The target is a DUF2442 domain-containing protein from Gammaproteobacteria, possibly just one domain of it.

Target sequence: MNTPIDLKLDGKTVARITACSYETPWATGKVEFEDQSLFKKLIAVTSMSSFDLEMDELGLEDDEEERIWNSKLGELGISWDDLKLDHDGRWAISPADSDSQPIFSPRFYESGFMDWRQ

Starting nanobody, numbered sequentially along the chain: QVQLVESGGGLVQAGGSLRLSCAASGNLFILYIMGWYRQTPGSQRELVATIKNYELFDAGNTNYVDSVKGRFTISGDNAKNTVYLQMSSLKPEDTAVYYCNLKQYDPDEEKRYKYWGQGTQVTVSS

In silico complex, binder last:
């Protein structure tokens, strides 16, 4: 796959991907955003799934789980609306001089890397 | 309102296989995670496997607890609103009640919903 690769959200380029590797069915790449606020938000959205699993281990009552969930959103500085960024249908990549192709389950990390499924 | 119905449990000898099914019905949103948990008497439910946005079942966003990696596979069938747990190389320590779980989010109402099935018994004899 030719780098740099354009990462697109809703058809707009939001980042460039370099240093790609592929371990079926996942691809990994170094991702560089111009908008660091967006990148930080995407990292936070990624970590909410892990946090949801961690809450299940606590055995909490439903209303206490809801309070802790909302507290975590606030701690991470993201809104309920930001969770829509996790929707598979919004993401695509465009290698140099190639047509855009959809990607699935993009995940973003503080390390400056992302992974996704083609 | 969402309802989850598990099936496919039973008695099996160590080294054997079982396939659990969980059929979801009701008002499903676009953002949800399904998973399998298990519980023995006197313990809390523990995570076994999850699958998020299971539109792409063969390579979806899956996660497994370490003790079942390589032995269990979670998958789904969007047309049937059903997820599966294929269990192989079963061990006596896999004996438990297995529960299907669904979590979904309504960003417009800012609500998180969690649903559990009634459970299906898996017993692995040595």
């Amino acid at each position: 796959m030719n780098t740099p690769i354009d990462l697109k959200l809703d058809g707009k380029t939001v980042a460039r991907i370099t240093a790609c590797s592929y371990e079926t069915p996942w691809a990994t790449g170094k991702v560089e955003f111009e908008d660091q606020s967006l990148f930080k938000k995407l990292i936070a959205v990624t970590s909410m799934s892990s946090f949801d699993l961690e809450m299940d281990e606590l055995g909490l009552e439903d209303d206490e789980e809801e309070r802790i969930w909302n507290s975590k959103l606030g701690e991470l500085g993201i809104s309920w609306d930001d969770l829509k960024l996790d929707h598979d249908g919004r993401w695509a990549i465009s290698p140099a001089d190639s047509d855009s192709q959809p990607i699935f389950s993009p995940r973003f990390y503080e390390s400056g890397f992302m992974d996704w499924r083609q | 309102q969402v309802q989850l119905v598990e099936s496919g449990g039973g008695l099996v000898q160590a080294g054997g296989s079982l396939r659990l099914s969980c059929a979801a019905s009701g008002n499903l949103f676009i953002l949800y995670i399904m998973g399998w948990y298990r519980q023995t008497p006197g313990s809390q439910r523990e995570l076994v496997a999850t699958i998020k946005n299971y539109e792409l079942f063969d390579a979806g966003n899956t996660n497994y607890v370490d003790s079942v990696k390589g032995r269990f596979t979670i998958s789904g069938d969007n047309a049937k609103n059903t997820v599966y747990l294929q269990m192989s190389s079963l061990k006596p320590e896999d004996t438990a009640v297995y529960y299907c779980n669904l979590k979904q989010y309504d960003p417009d109402e800012e609500k998180r919903y969690k649903y559990w099935g009634q459970g299906t018994q898996v017993t692995v004899s040595s």

All structures here are computed, and every outcome is a prediction drawn from them, not a measurement.

Trial 1. The starting nanobody is the reference, and its CDR3 residue D108 forms a salt bridge with target K84. What does the replacement D108E do?

Result: A large predicted gain makes this the new reference. E108 keeps the bridge, while binder I33, Y37 and L47 gain contacts around target L53 and E57, and binder Y105 and P107 leave target W80. Glutamate's extra reach may let the nanobody settle differently without giving up the charge pair.

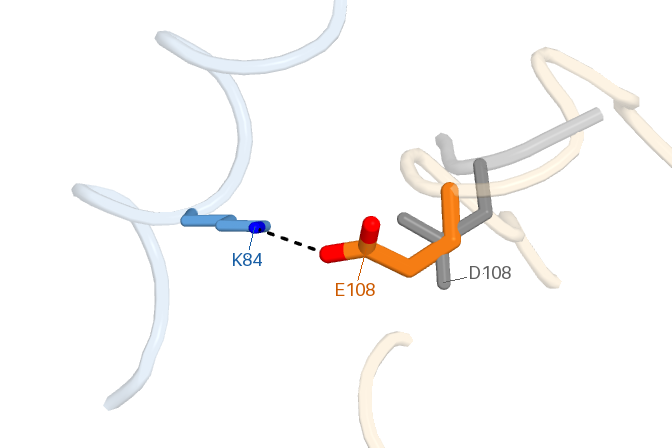
D108E beside target K84, with the old side chain gray, the new one orange and target residues blue. These views use one predicted model apiece and draw its polar contacts as dashes; the text counts only contacts that most of the models share.

Trial 2. In CDR1, I30 rests against target H87. How does I30H compare?

Result: It ranks far lower. H30 still meets H87, but the pose shifts and binder Y37 and L47 lose their hydrogen bonds to the target helix. The cost probably lies in that wider rearrangement.

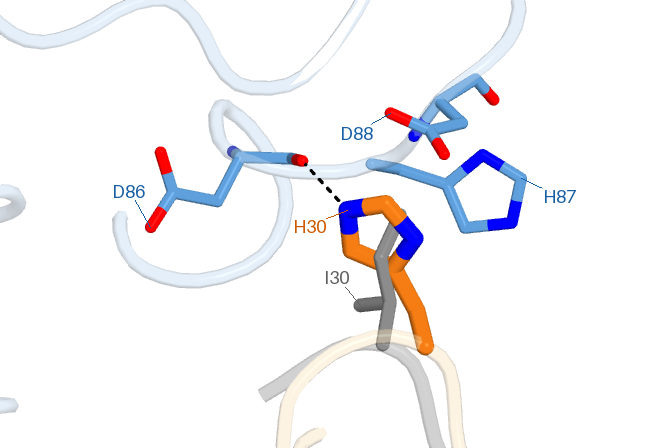
I30H near target D86, H87 and D88.

Trial 3. T50 in CDR2 packs against target L53. What follows from T50E?

Result: Computed binding drops sharply, and no reliable complex emerges. A carboxylate beside hydrophobic L53 and acidic target D56 may be hard to accommodate in this particular design.

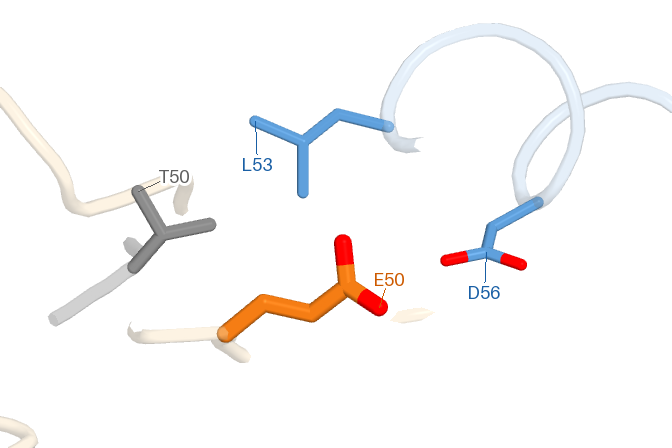
T50E with target L53 and D56.

Trial 4. What if T50E comes with K52Q in CDR2 and Y105L in CDR3? T50 touches target L53, K52 pairs with target D86, and Y105 hydrogen-bonds to target D52 and lies against target W69.

Result: The variant underperforms badly in silico. In a shifted pose, E50 sits near the like charge of target D56, Q52 loses the salt bridge, and L105 contacts target W69 and W80 without the hydrogen bond. The blame cannot be divided among them.

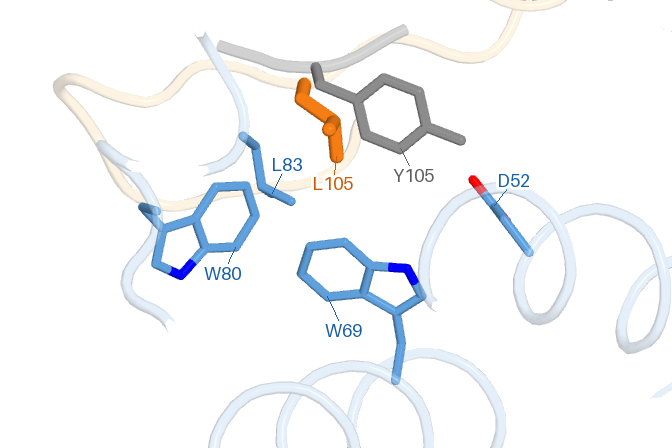
Y105L among target D52, W69, W80 and L83.

Trial 5. In CDR2, Y54 has no lasting target contact and L56 leans on target F104. How do Y54Q and L56N fare together?

Result: The predicted effect is negative. Q54 reaches target D88, but N56 finds no steady partner, and binder I30 and I33 lose their packing. Giving up leucine's hydrophobic contact may contribute.

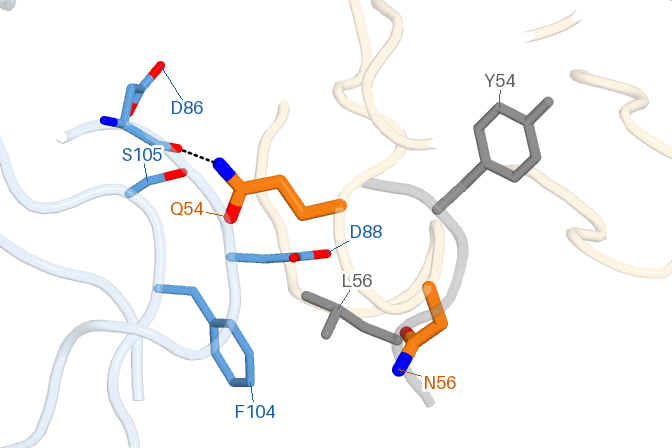
Y54Q and L56N near target D86, D88, F104 and S105.

Trial 6. E108 in CDR3 pairs with target K84. What happens with E108M?

Result: The predicted loss is large, with no dependable pose. Methionine is long and flexible but cannot form a salt bridge, which suggests that this position needs charge as well as reach.

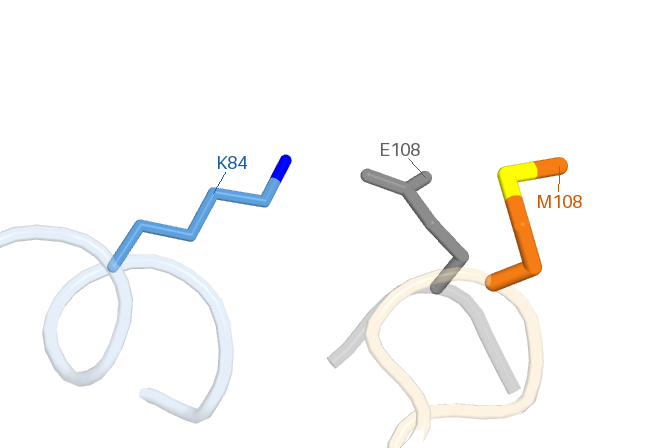
E108M beside target K84.

Trial 7. K52 bridges to target D86, while its CDR2 neighbour Y54 has no stable partner. Where does K52Q with Y54Q rank?

Result: Far below the reference. Q52 only grazes target S49 and D86, Q54 meets target D88, and binder I33, Y37 and L47 lose contacts with the helix. The missing salt bridge may matter in this setting, though neither replacement is isolated.

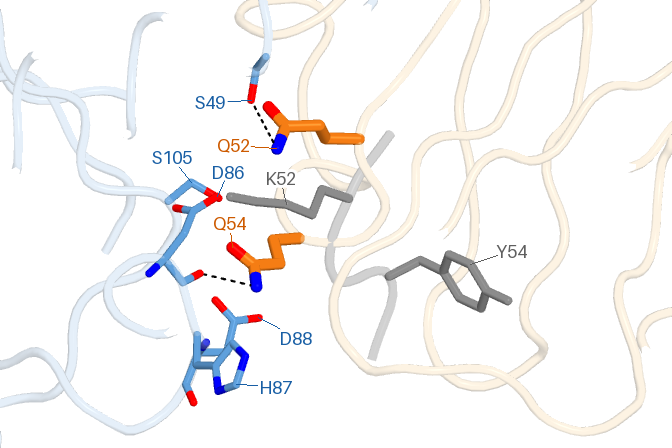
K52Q and Y54Q with target S49, D86, H87, D88 and S105.

Trial 8. I30 touches target H87, K52 pairs with target D86, and K114 in CDR3 bridges to target D56 and E65. What comes of combining I30H, K52Q and K114R?

Result: Computed binding goes up, and all three enter the reference. The pose shifts, with H30 still on H87 and Q52 brushing target S49 and L53. R114 keeps lysine's bridges and adds target D62. Arginine's broad charged group plausibly suits this acidic cluster, but since it is never tried alone, the gain belongs to the combination.

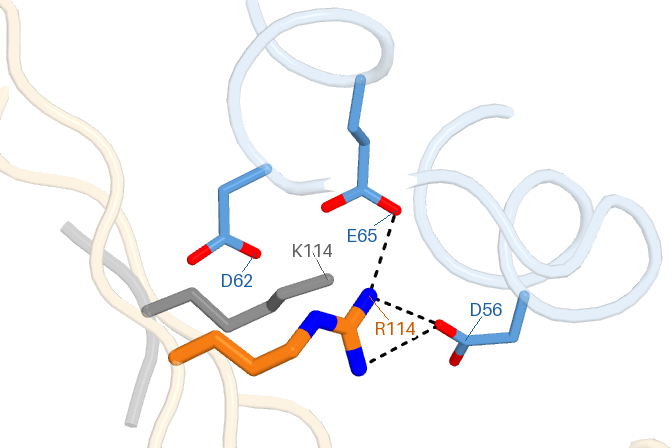
K114R facing target D56, D62 and E65.

Trial 9. H30 lies on target H87, and Y105 now nestles against target W69, W80 and L83. What is the effect of H30S with Y105I?

Result: It is strongly negative, and the model cannot place the binder with confidence. Both replacements remove a ring, so lost packing at either site could be responsible.

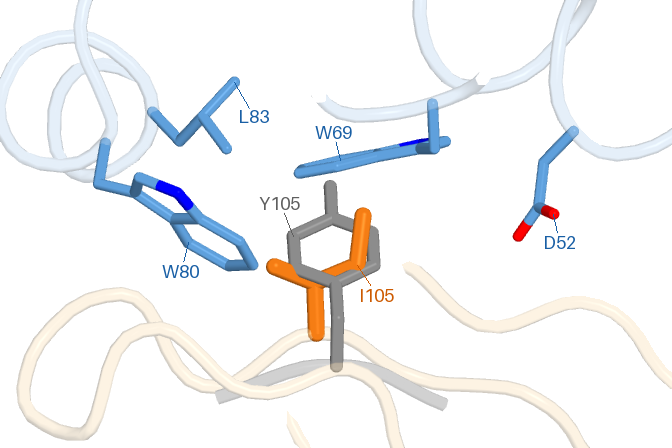
Y105I among target D52, W69, W80 and L83.

Trial 10. Y54 skims target D88, S105 and R117. In CDR3, E110 rests on target W80, and R112 bridges to target D52 and E65 while lying against target W69. How does the set Y54K, E110P and R112A perform?

Result: It ranks much lower and yields no trustworthy pose. Alanine cannot make arginine's bridges and proline may distort the loop, but their effects cannot be separated from that of Y54K.

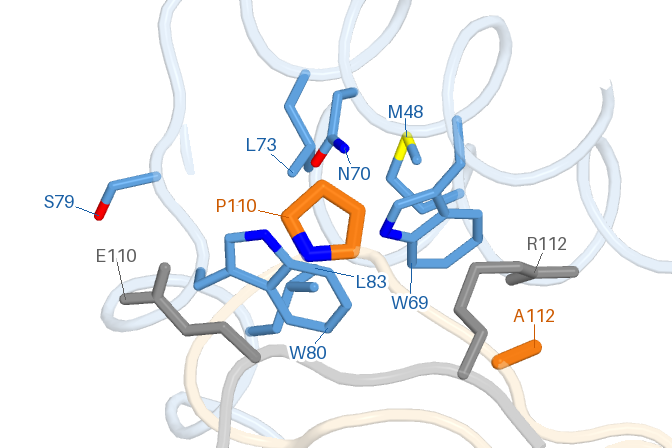
R112A and E110P near target residues including W69, W80 and L83.

Trial 11. What about Y105V, P107A and R112G, all in CDR3? Y105 contacts target W69, W80 and L83, P107 touches target W80 and K84, and R112 pairs with target D52 and E65.

Result: Predicted binding falls steeply, leaving the pose uncertain. All three side chains shrink, probably stripping the loop of both packing surface and charge pairing.

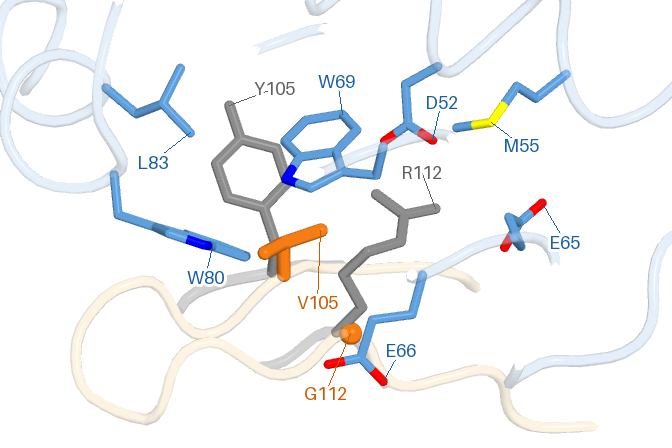
Y105V and R112G near target D52, E65, W69, W80 and L83.

Trial 12. In the current reference, CDR2 residue L56 has no consistent target contact. What does L56N do alone?

Result: It underperforms in silico, even though N56 packs against target R107 and hydrogen-bonds to it. The contacts do not explain the loss, and an added hydrogen bond evidently need not improve a prediction.

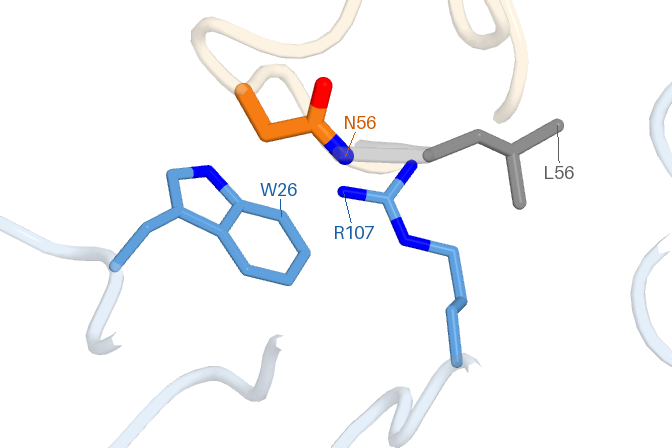
L56N near target W26 and R107.

Trial 13. R112 links CDR3 to target D52 and E65 and lies along target W69. How does R112S rank?

Result: Much lower, with no convincing complex. This lone replacement shows that the prediction depends on R112, probably because arginine offers both a charge for the acids and a long surface for the tryptophan. It may also account for much of the loss in trials 10 and 11.

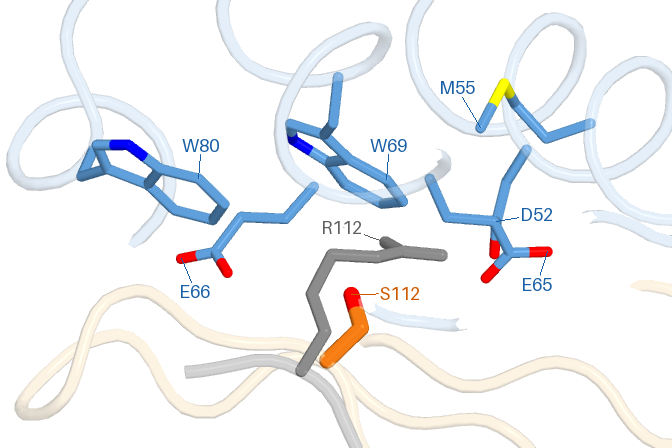
R112S near target D52, E65, E66, W69 and W80.

Trial 14. F57 in CDR2 has no firm partner, while Y105 fills the patch formed by target W69, W80 and L83. What do F57I and Y105D bring?

Result: A predicted loss. I57 picks up target P25, but D105 retains only W80, and binder Y37 loses its hydrogen bond to target D56. A short acid seems poorly suited to this hydrophobic patch, although F57I could contribute.

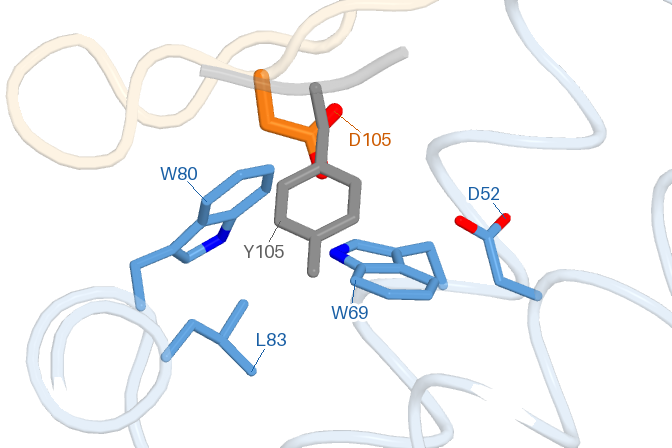
Y105D among target D52, W69, W80 and L83.

Trial 15. L31 in CDR1 just brushes target S49, and T50 now only grazes target L53 and D56. What happens with L31D and T50E?

Result: The pair outperforms the reference in silico and is carried forward. E50 packs against L53 and D56, binder Q52 settles onto L53, and binder H30 gains a hydrogen bond to the backbone of target D88. Tighter packing may outweigh the like charges, with D31 close to target D86 and E50 close to D56. T50E fared poorly in trials 3 and 4, so its effect appears to depend on the accompanying residues.

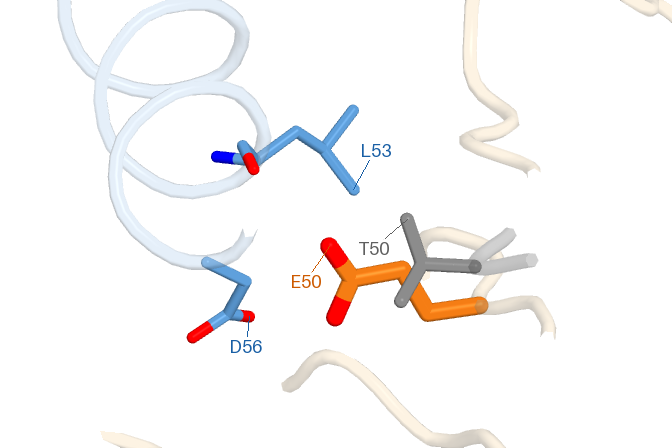
T50E with target L53 and D56.

Trial 16. Y54 in CDR2 now packs against target S105. What does Y54Q do by itself?

Result: The ranking is essentially unchanged, and the reference stays. Q54 lightly touches target S105 and R107, while binder E55 loses its bridge to R107. Neither the ring nor that bridge seems essential here.

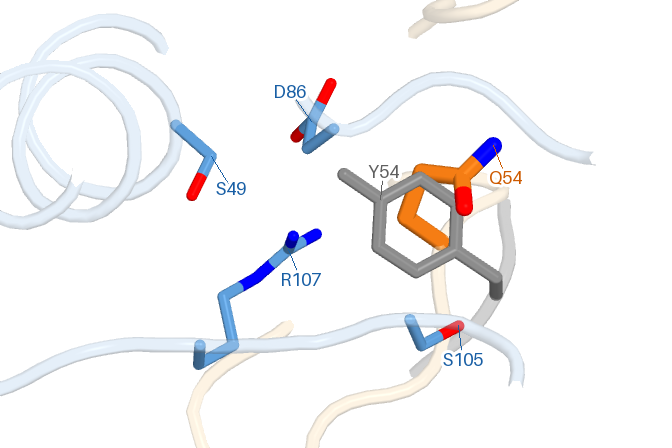
Y54Q near target S49, D86, S105 and R107.

Trial 17. I33 in CDR1 packs on target D52 and L53. In CDR2, E55 touches target W26 and pairs with target R107, while L56 remains unengaged. How do I33T, E55K and L56N compare?

Result: Computed binding goes down markedly. T33 scarcely reaches L53, K55 moves to target F104, and N56 grazes target R117. Reduced packing, a reversed charge near R107 and the previously unfavorable L56N could each play a part.

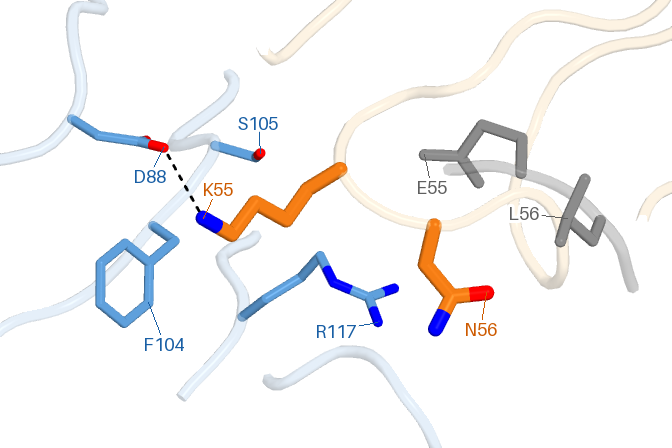
E55K and L56N near target D88, F104, S105 and R117.

Trial 18. E55 contacts target W26 and R107, Y105 sits on target W69, W80 and L83, and R112 bridges to target D52 and E65. What is predicted for E55M, Y105H and R112W?

Result: A large loss, with no well-defined pose. Tryptophan is bulky but uncharged, suggesting that size cannot stand in for arginine, though the other replacements cloud the comparison.

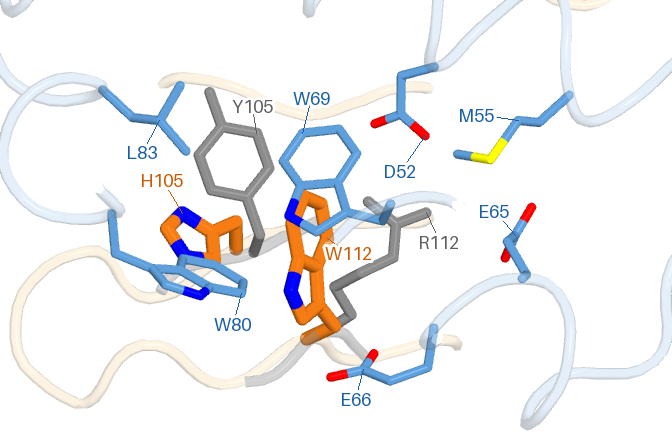
R112W and Y105H near target D52, E65, W69, W80 and L83.

The best design comes from trial 15 and carries I30H, L31D, T50E, K52Q, D108E and K114R. It ranks far higher than the start and has a confidently modelled interface.

Final sequence: QVQLVESGGGLVQAGGSLRLSCAASGNLFHDYIMGWYRQTPGSQRELVAEIQNYELFDAGNTNYVDSVKGRFTISGDNAKNTVYLQMSSLKPEDTAVYYCNLKQYDPEEEKRYRYWGQGTQVTVSS

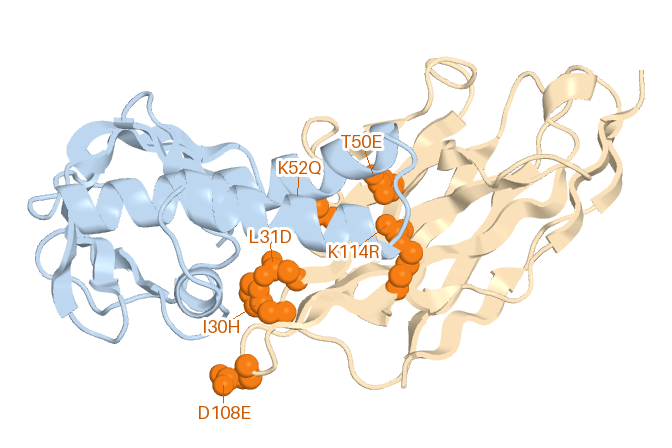
The whole final complex, with the target pale blue, the binder pale orange and side chains that differ from the start as orange spheres.

The predictions favor a CDR3 that presents positive charges to the target's acidic helices, with binder K103, R112 and R114 meeting target D52, D56 and E65. The clearest evidence supports arginine at binder position 112 and an acid at 108, preferably glutamate, opposite target K84. Tyrosine at binder 105 suits target W69, W80 and L83. Every variant replacing it ranks lower, though always alongside other changes.

Around target L53, the favored design packs I33, E50 and Q52, while its H30 meets the target loop from D86 to D88. H30, D31, E50 and Q52 are supported only in combination, so they may not transfer singly. Binder position 54 tolerates glutamine. The predictions argue against shortening or neutralizing R112, removing the charge at binder 108, and putting asparagine at binder 56.